# Helices on a Valine-Rich Sheet: Redesigning a Binder for an IS6 Family Transposase

The surface to be covered is one side of a β-sheet in an IS6 family transposase from the TACK group of archaea. Its middle is greasy: V22, V27, V29, V33, L40, L43 and A45 of the target offer mostly aliphatic side chains. Its edges are more polar, with acidic D16, E17 and D74 on one side and K23 and Y47 on another. A good partner therefore has to bury hydrophobic side chains in the center and place suitable charges around it.

Target sequence: MKIVLESRYRRCIAIDETKLKVKKTVVYVWSAVDVDSSELLVLEASYGRSCLNKLKFIKKVLKLCLNKPKIIVDRSP

The binder is a 93-residue helical miniprotein. Its helices 2 and 3 lie on the sheet, joined by a long, acidic loop.

Starting binder sequence: PSIEKVKKKAHKKFPNLPPNIVNRMVYVIYPIFVYLLRLAGGDDEDDDDDDGGDGEEKERRLLEEMIKMMKKLAKKIKRLLNLRKKRKKALNQ

The two are predicted to dock like this:
């Protein structure tokens, strides 16, 4: 455990997923950044991109917010 | 390779990223490689012996592969970190 971010008011959170291929296995890395503060809130990997994986990721992001932030999904390659 | 060796290389390769972000990338990527290599260790007997080398060469190639994955991840993270600049220009539409 290296960084413990404090829960606070956050206006807008940008999220993205990165597809990585490690040997024969596809891994998805999920990223969430507070757009106003440029803080990396969550960075985690999963072996799937199911609704459950996405929900778990979003719940972690929301734990760092005292409010309901605007969520934007960055459309990157 | 040890996680400390991977961290040292990553900090050298990504000097423009905040150090805590570089560490977080290593923390995500390193366990994936360890886990998947352990899973594949029993059936990674490809019949191609393209390097025939010693353990140092294999360790170096593995380290380079981890750095390659971190480069891809870093590109995406840098894009997210710069969204405030792009969003301000688009007037938040």
């Amino acid at each position: 455990m290296k960084i413990v971010l404090e829960s606070r008011y956050r206006r807008c959170i940008a999220i993205d997923e990165t597809k990585l291929k490690v040997k024969k296995t596809v891994v998805y890395v999920w990223s969430a950044v507070d757009v106003d503060s440029s803080e990396l809130l969550v960075l985690e990997a999963s072996y799937g991109r199911s609704c459950l994986n996405k929900l778990k990721f979003i719940k972690k992001v929301l734990k760092l917010c005292l409010n309901k932030p605007k969520i934007i999904v960055d459309r990157s390659p | 390779p040890s996680i400390e060796k991977v961290k040292k290389k990553a900090h050298k390769k990504f000097p423009n990223l905040p150090p805590n972000i570089v560490n977080r990338m290593v923390y995500v990527i390193y366990p994936i490689f360890v886990y998947l290599l352990r899973l594949a260790g029993g059936d990674d007997e490809d019949d191609d012996d393209d390097d025939g080398g010693d353990g140092e060469e294999k360790e170096r190639r593995l380290l380079e592969e981890m750095i390659k994955m971190m480069k891809k991840l870093a590109k995406k993270i840098k894009r997210l970190l710069n969204l405030r600049k792009k969003r301000k220009k688009a007037l938040n539409q």

In the starting model, helix 2 of the binder supplied I21, V28, I32, F33 and L36 to the greasy center, while R24 hydrogen-bonded to the backbone of target L40 and L41. Helix 3 added L73, I77, L80 and L81, plus K76, which formed a salt bridge with target D16, and R79, which formed one with D74. Structures and outcomes alike were computed from modelled interfaces, not measured in the laboratory.

Each design below was compared with the template, meaning the best design so far. An edit was carried forward only if its design replaced the template.

## L80G

This design changed L80, on the sheet-facing side of binder helix 3, to glycine. Its predicted binding was about the same, and the template stayed. L80 had been packed among target A14, D16, S31, V33 and D74; G80 kept only a marginal contact with V33. The K76 salt bridge with D16 and the I77 contact with L43 also disappeared, while binder A40 gained one with K23. Such a large loss of contact would usually be expected to cost affinity, so the contacts do not explain this result.

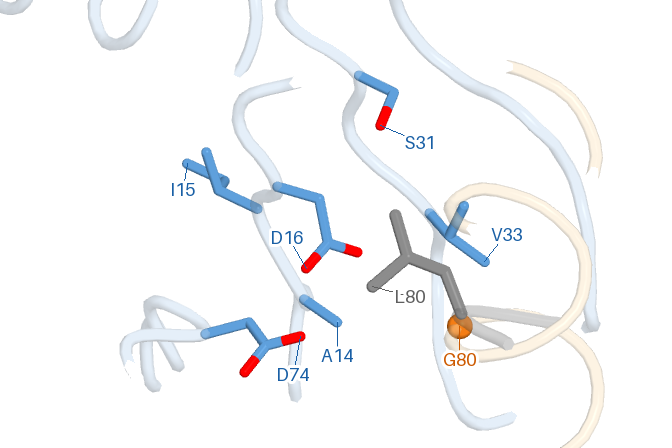
Close-up of L80G, with the old side chain in gray, the new one in orange and target residues A14, I15, D16, S31, V33 and D74 in blue. Throughout, dashed lines are the polar contacts of just the one model drawn; the text follows the consensus of the predictions, so the two can differ.

## D44G

Here D44, in the loop between binder helices 2 and 3, became glycine. The edit was computed to be neutral, so the template was kept. Neither residue held a steady contact with the target, which fits the lack of effect. Elsewhere, R84 lost its hydrogen bond to the backbone of target D36, without a visible penalty.

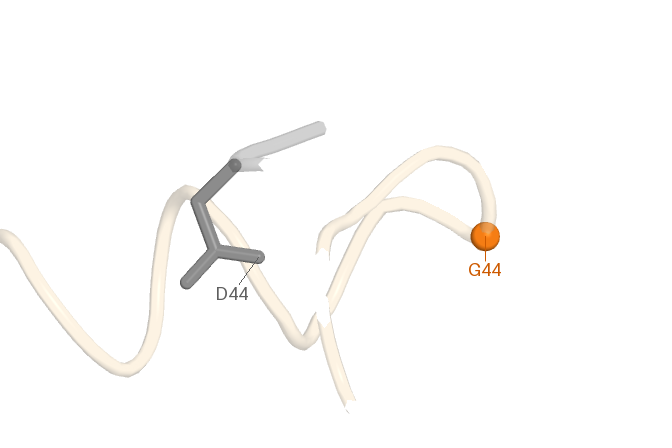
Close-up of D44G, with the old binder laid onto the new pose and no target residue close enough to be drawn.

## G42A and L83Y

Two edits came together: G42A in the binder's loop and L83Y on helix 3. The pair was expected to leave affinity about where it was, and the template did not change. Position 42 touched nothing on the target before or after. L83 had only grazed A14, I72 and D74, whereas Y83 settled against V35 and I72. Binder L36 meanwhile lost its contact with Y47, which may have offset the gain.

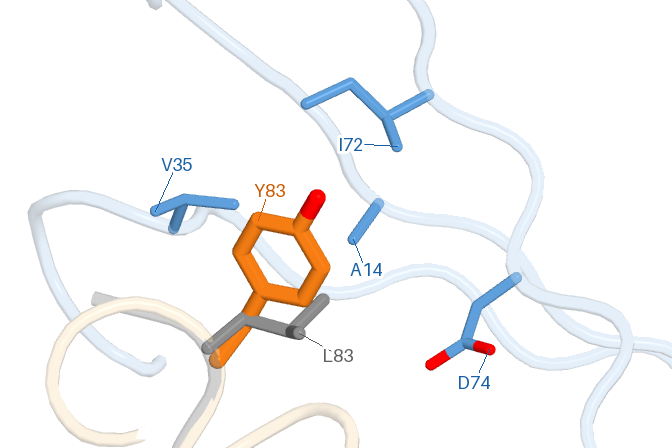
Close-up of L83Y, with target residues A14, V35, I72 and D74.

## D49E

This design replaced D49, in the same acidic loop, with glutamate. Predicted binding was essentially unchanged, and the template stood. The edit keeps the negative charge and adds only a little length, and neither side chain made a steady contact with the target. L36 again lost its contact with Y47.

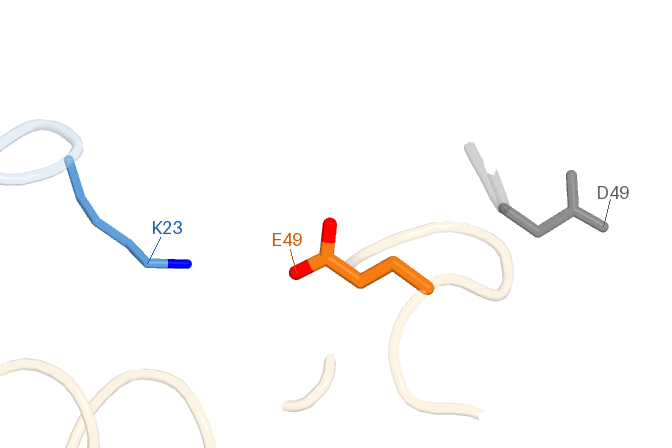
Close-up of D49E, with the old binder laid onto the new pose and target residue K23.

## K86R

K86, near the end of binder helix 3, became arginine. The design was a predicted binder of about the same quality, so the template remained. Both side chains are positively charged, and neither reached a target residue in this model. The one change noted was elsewhere: L81 lost its contact with target S38.

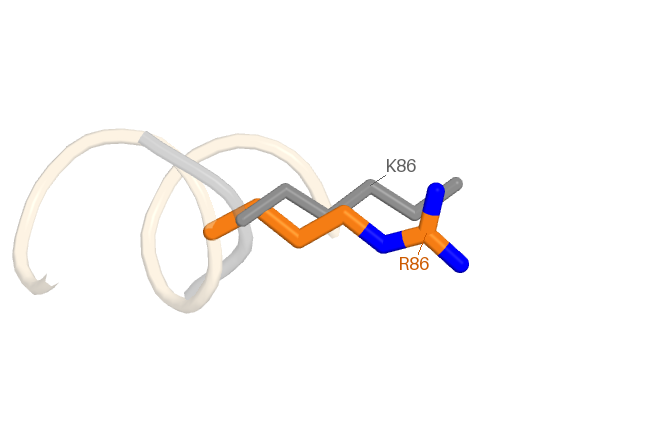
Close-up of K86R, with no target residue close enough to be drawn.

## N23K, K72A, L73R and L80I

Four edits were made at once: N23K on binder helix 2, and K72A, L73R and L80I on helix 3. The design was a far poorer predicted binder, and the template was retained. The model no longer placed the binder reliably, so its new contacts cannot be read. In the template, K72 had hydrogen-bonded to the backbone of target K19 and L73 had sat against T18, V29 and L43. Putting a charged arginine into that greasy spot is a plausible cause, but the four edits cannot be separated.

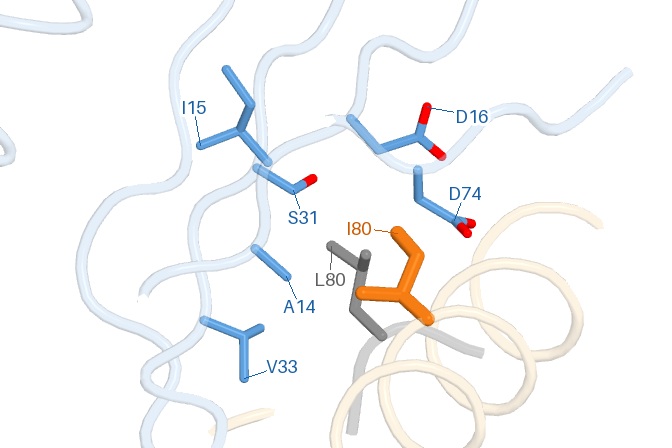
Close-up of L80I, with the variant laid onto the earlier design's pose and target residues A14, I15, D16, S31, V33 and D74.

## D43G, D44G, K76R and L83Y

This design combined two loop edits, D43G and D44G, with K76R and L83Y on binder helix 3. It was a better predicted binder, and it became the new template with all four edits. The loop positions had no steady contact before or after. R76 kept the salt bridge with D16 and the hydrogen bond to the backbone of E17, lay against D16 and T18, and hydrogen-bonded to the backbone of target S76. Y83 again packed against V35 and I72. Arginine's larger charged group may suit this acidic edge, but K76R was never tried alone, so the credit stays shared.

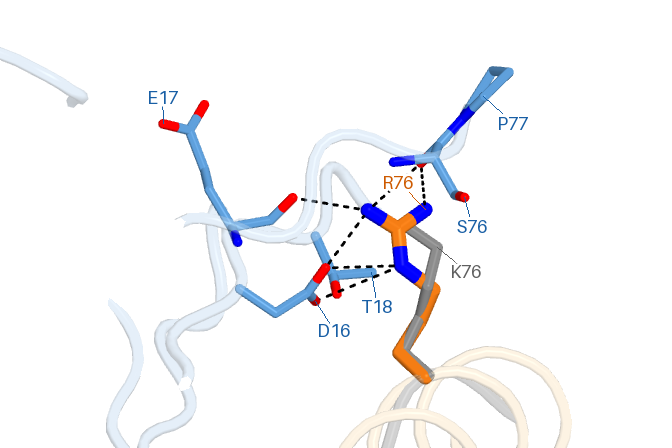
Close-up of K76R, with target residues D16, E17, T18, S76 and P77.

## Y35A

Y35, on binder helix 2, was cut back to alanine. Predicted affinity was about the same, and the template was unchanged. Y35 had packed against target Y47, and A35 could only brush it. Losing an aromatic contact at the edge of the site apparently mattered little in the model.

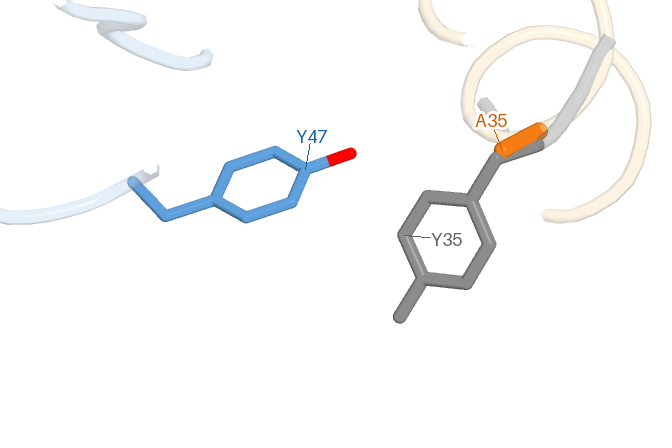
Close-up of Y35A, with target residue Y47.

## M25E, I32M, L73F and L80V

Another set of four followed: M25E and I32M on binder helix 2, with L73F and L80V on helix 3. The combination was computed to be strongly unfavorable, and the template held. No trustworthy placement of the binder came out of the model. In the template, I32 had packed against V22 and V27, L73 against V29 and L43, and L80 into a pocket lined by A14, I15, D16, S31, V33 and D74, while M25 had only grazed L43. Adding a negative charge beside a greasy surface may have hurt, though any of the four edits could be responsible.

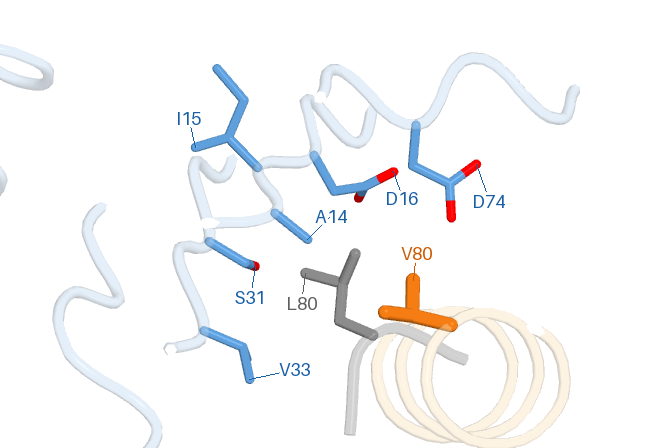
Close-up of L80V, with the variant laid onto the earlier design's pose and target residues A14, I15, D16, S31, V33 and D74.

## G55A

G55, at the start of binder helix 3, became alanine. The design matched the template in predicted binding and did not replace it. Position 55 had no steady target contact with either residue. R76 lost its hydrogen bond to the backbone of target S76, again without a clear cost.

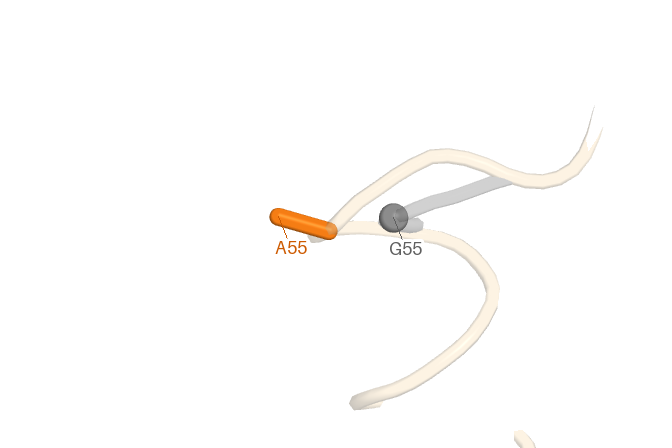
Close-up of G55A, with no target residue close enough to be drawn.

## R24V, I32L, I77L and L81K

This design carried R24V and I32L on binder helix 2, and I77L and L81K on helix 3. Predicted binding was far weaker, so the template stayed in place. Once more the model gave no dependable pose. The template's R24 had hydrogen-bonded to the backbone of target L40 and L41, which valine's side chain cannot do, and L81 had packed against V33 and S38, where lysine brings a charge. Either change could plausibly hurt, but the set does not show which one did.

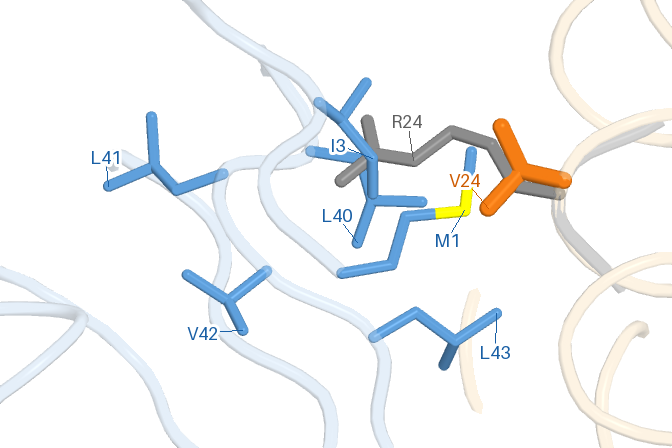
Close-up of R24V, with target residues M1, I3, L40, L41, V42 and L43.

## V28L and F33M

Two hydrophobic swaps on binder helix 2 were paired: V28L and F33M. The design was expected to enhance affinity, and it became the template with both edits. V28 had covered target V29 and L43; the longer L28 also reached E44 and A45. M33 kept the contact with V22 that F33 had made. L36 regained Y47 and L37 picked up V22 and K23, while I32 lost V22 and Y35 lost Y47. The wider reach of L28 is a likely contributor, but the two edits were not separated.

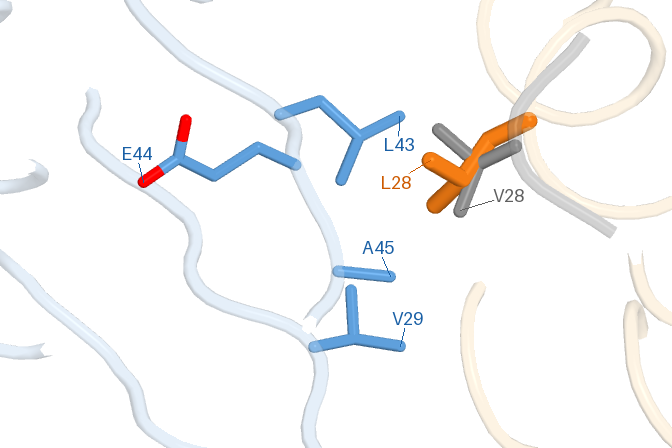
Close-up of V28L, with target residues V29, L43, E44 and A45.

## K86R on the newer template

K86R was tried again, now alongside the edits carried forward. This time predicted binding was stronger, and the edit joined the template. K86 had no steady target contact, whereas R86 formed a salt bridge with D74. That bridge, absent when the same edit was made on the starting design, is the likeliest reason for the different outcome. L80 gained a contact with A32, while R76 lost its packing on D16 and L81 its contact with S38.

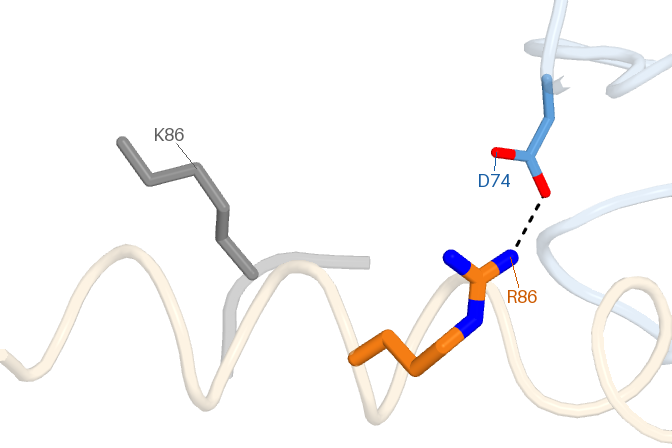
Close-up of K86R, with the old binder laid onto the new pose and target residue D74.

## R84F

R84, on binder helix 3, became phenylalanine. The design was a poorer predicted binder, and the template kept its arginine. Both side chains packed against target V35, so that contact does not explain the drop. L80 lost A32, yet R76 regained D16 and L81 regained S38. Losing a positive charge may have contributed, but the evidence is thin.

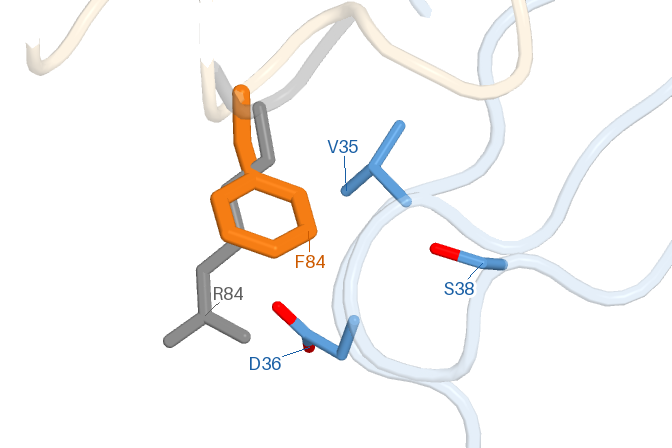
Close-up of R84F, with target residues V35, D36 and S38.

## D49E on the newer template

The loop edit D49E was also repeated on the updated template. It was again computed to be neutral, and the template did not change. Neither acid made a steady contact with the target, consistent with a conservative swap away from the interface.

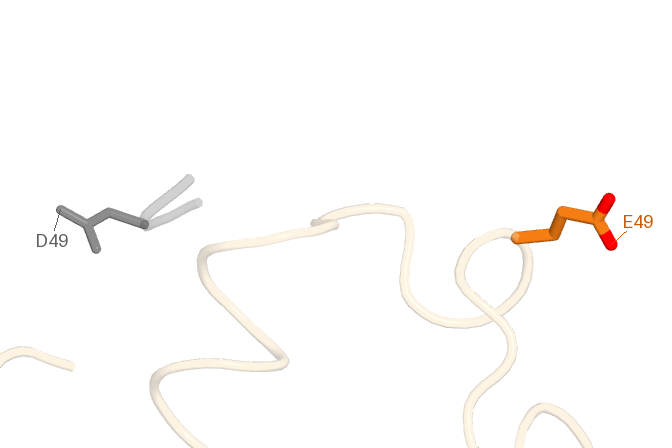
Close-up of D49E, with the old binder laid onto the new pose and no target residue close enough to be drawn.

## I32F and R84E

This design joined I32F on binder helix 2 to R84E on helix 3. The pair was expected to reduce affinity, and the template was kept. F32 held V27 and added A45 and Y47, so it touched more of the target than I32 had. E84, however, only skimmed R11 and V35, and L73 lost L43. Reversing the charge at position 84 may have hurt, as R84F also did worse, but I32F cannot be cleared.

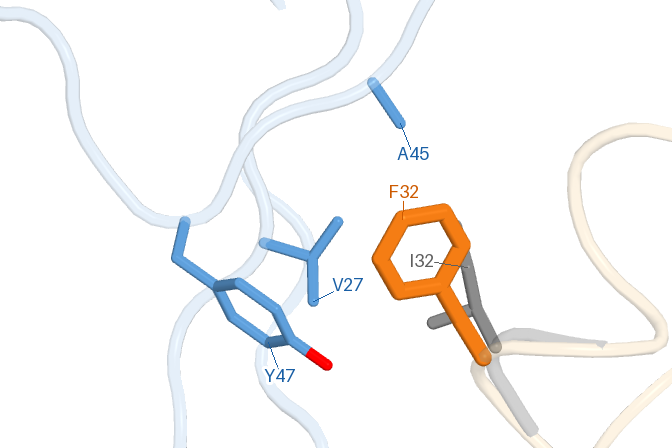
Close-up of I32F, with target residues V27, A45 and Y47.

## The best design

The best design overall was the template that came out of the second K86R trial. It carried D43G, D44G, K76R, L83Y, V28L, F33M and K86R, and was a far better predicted binder than the start.

Final binder sequence: PSIEKVKKKAHKKFPNLPPNIVNRMVYLIYPIMVYLLRLAGGGGEDDDDDDGGDGEEKERRLLEEMIKMMKKLAKRIKRLLNYRKRRKKALNQ

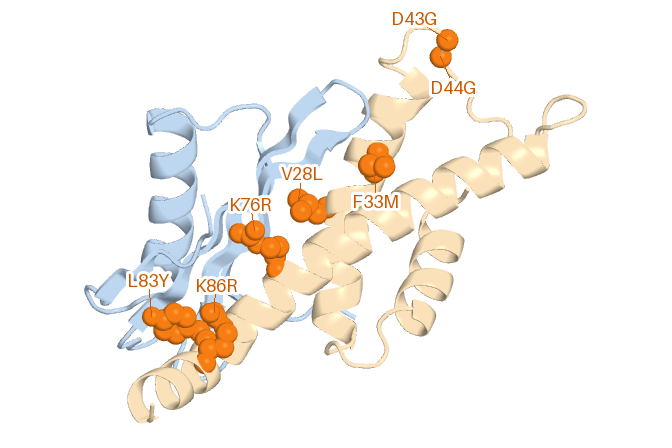
The whole final complex, with the target in pale blue, the binder in pale orange and the side chains that differ from the start as orange spheres.

## What this target wants from a binder

The predictions favor a greasy core flanked by positive charge. On binder helix 2, positions 21, 28, 32, 33, 36 and 37 carry hydrophobic side chains onto the sheet. Leucine at 28 and methionine at 33 did well as a pair. Arginine at 24 reaches the backbone of target L40 and L41, and is best kept, though its loss was seen only within a failed group.

On helix 3, positions 73, 77, 80 and 81 face the hydrophobic center. Leucine at 80 makes many contacts, yet glycine there scored no differently, so its importance remains open. Tyrosine at 83 is tolerated and fills space beside V35 and I72.

Around the rim, the acidic target residues favor arginine. R76 pairs with D16, though its benefit was never isolated. R86 has the clearest support, but only when it reaches D74. Position 84 also seems to prefer arginine to phenylalanine.

The predictions advise against charges in the greasy center and against changing several core positions at once: every set of four that altered the core lost its reliable pose, though no single culprit was identified. The single loop edits tried made little difference, so effort is better spent on the two helices that face the sheet.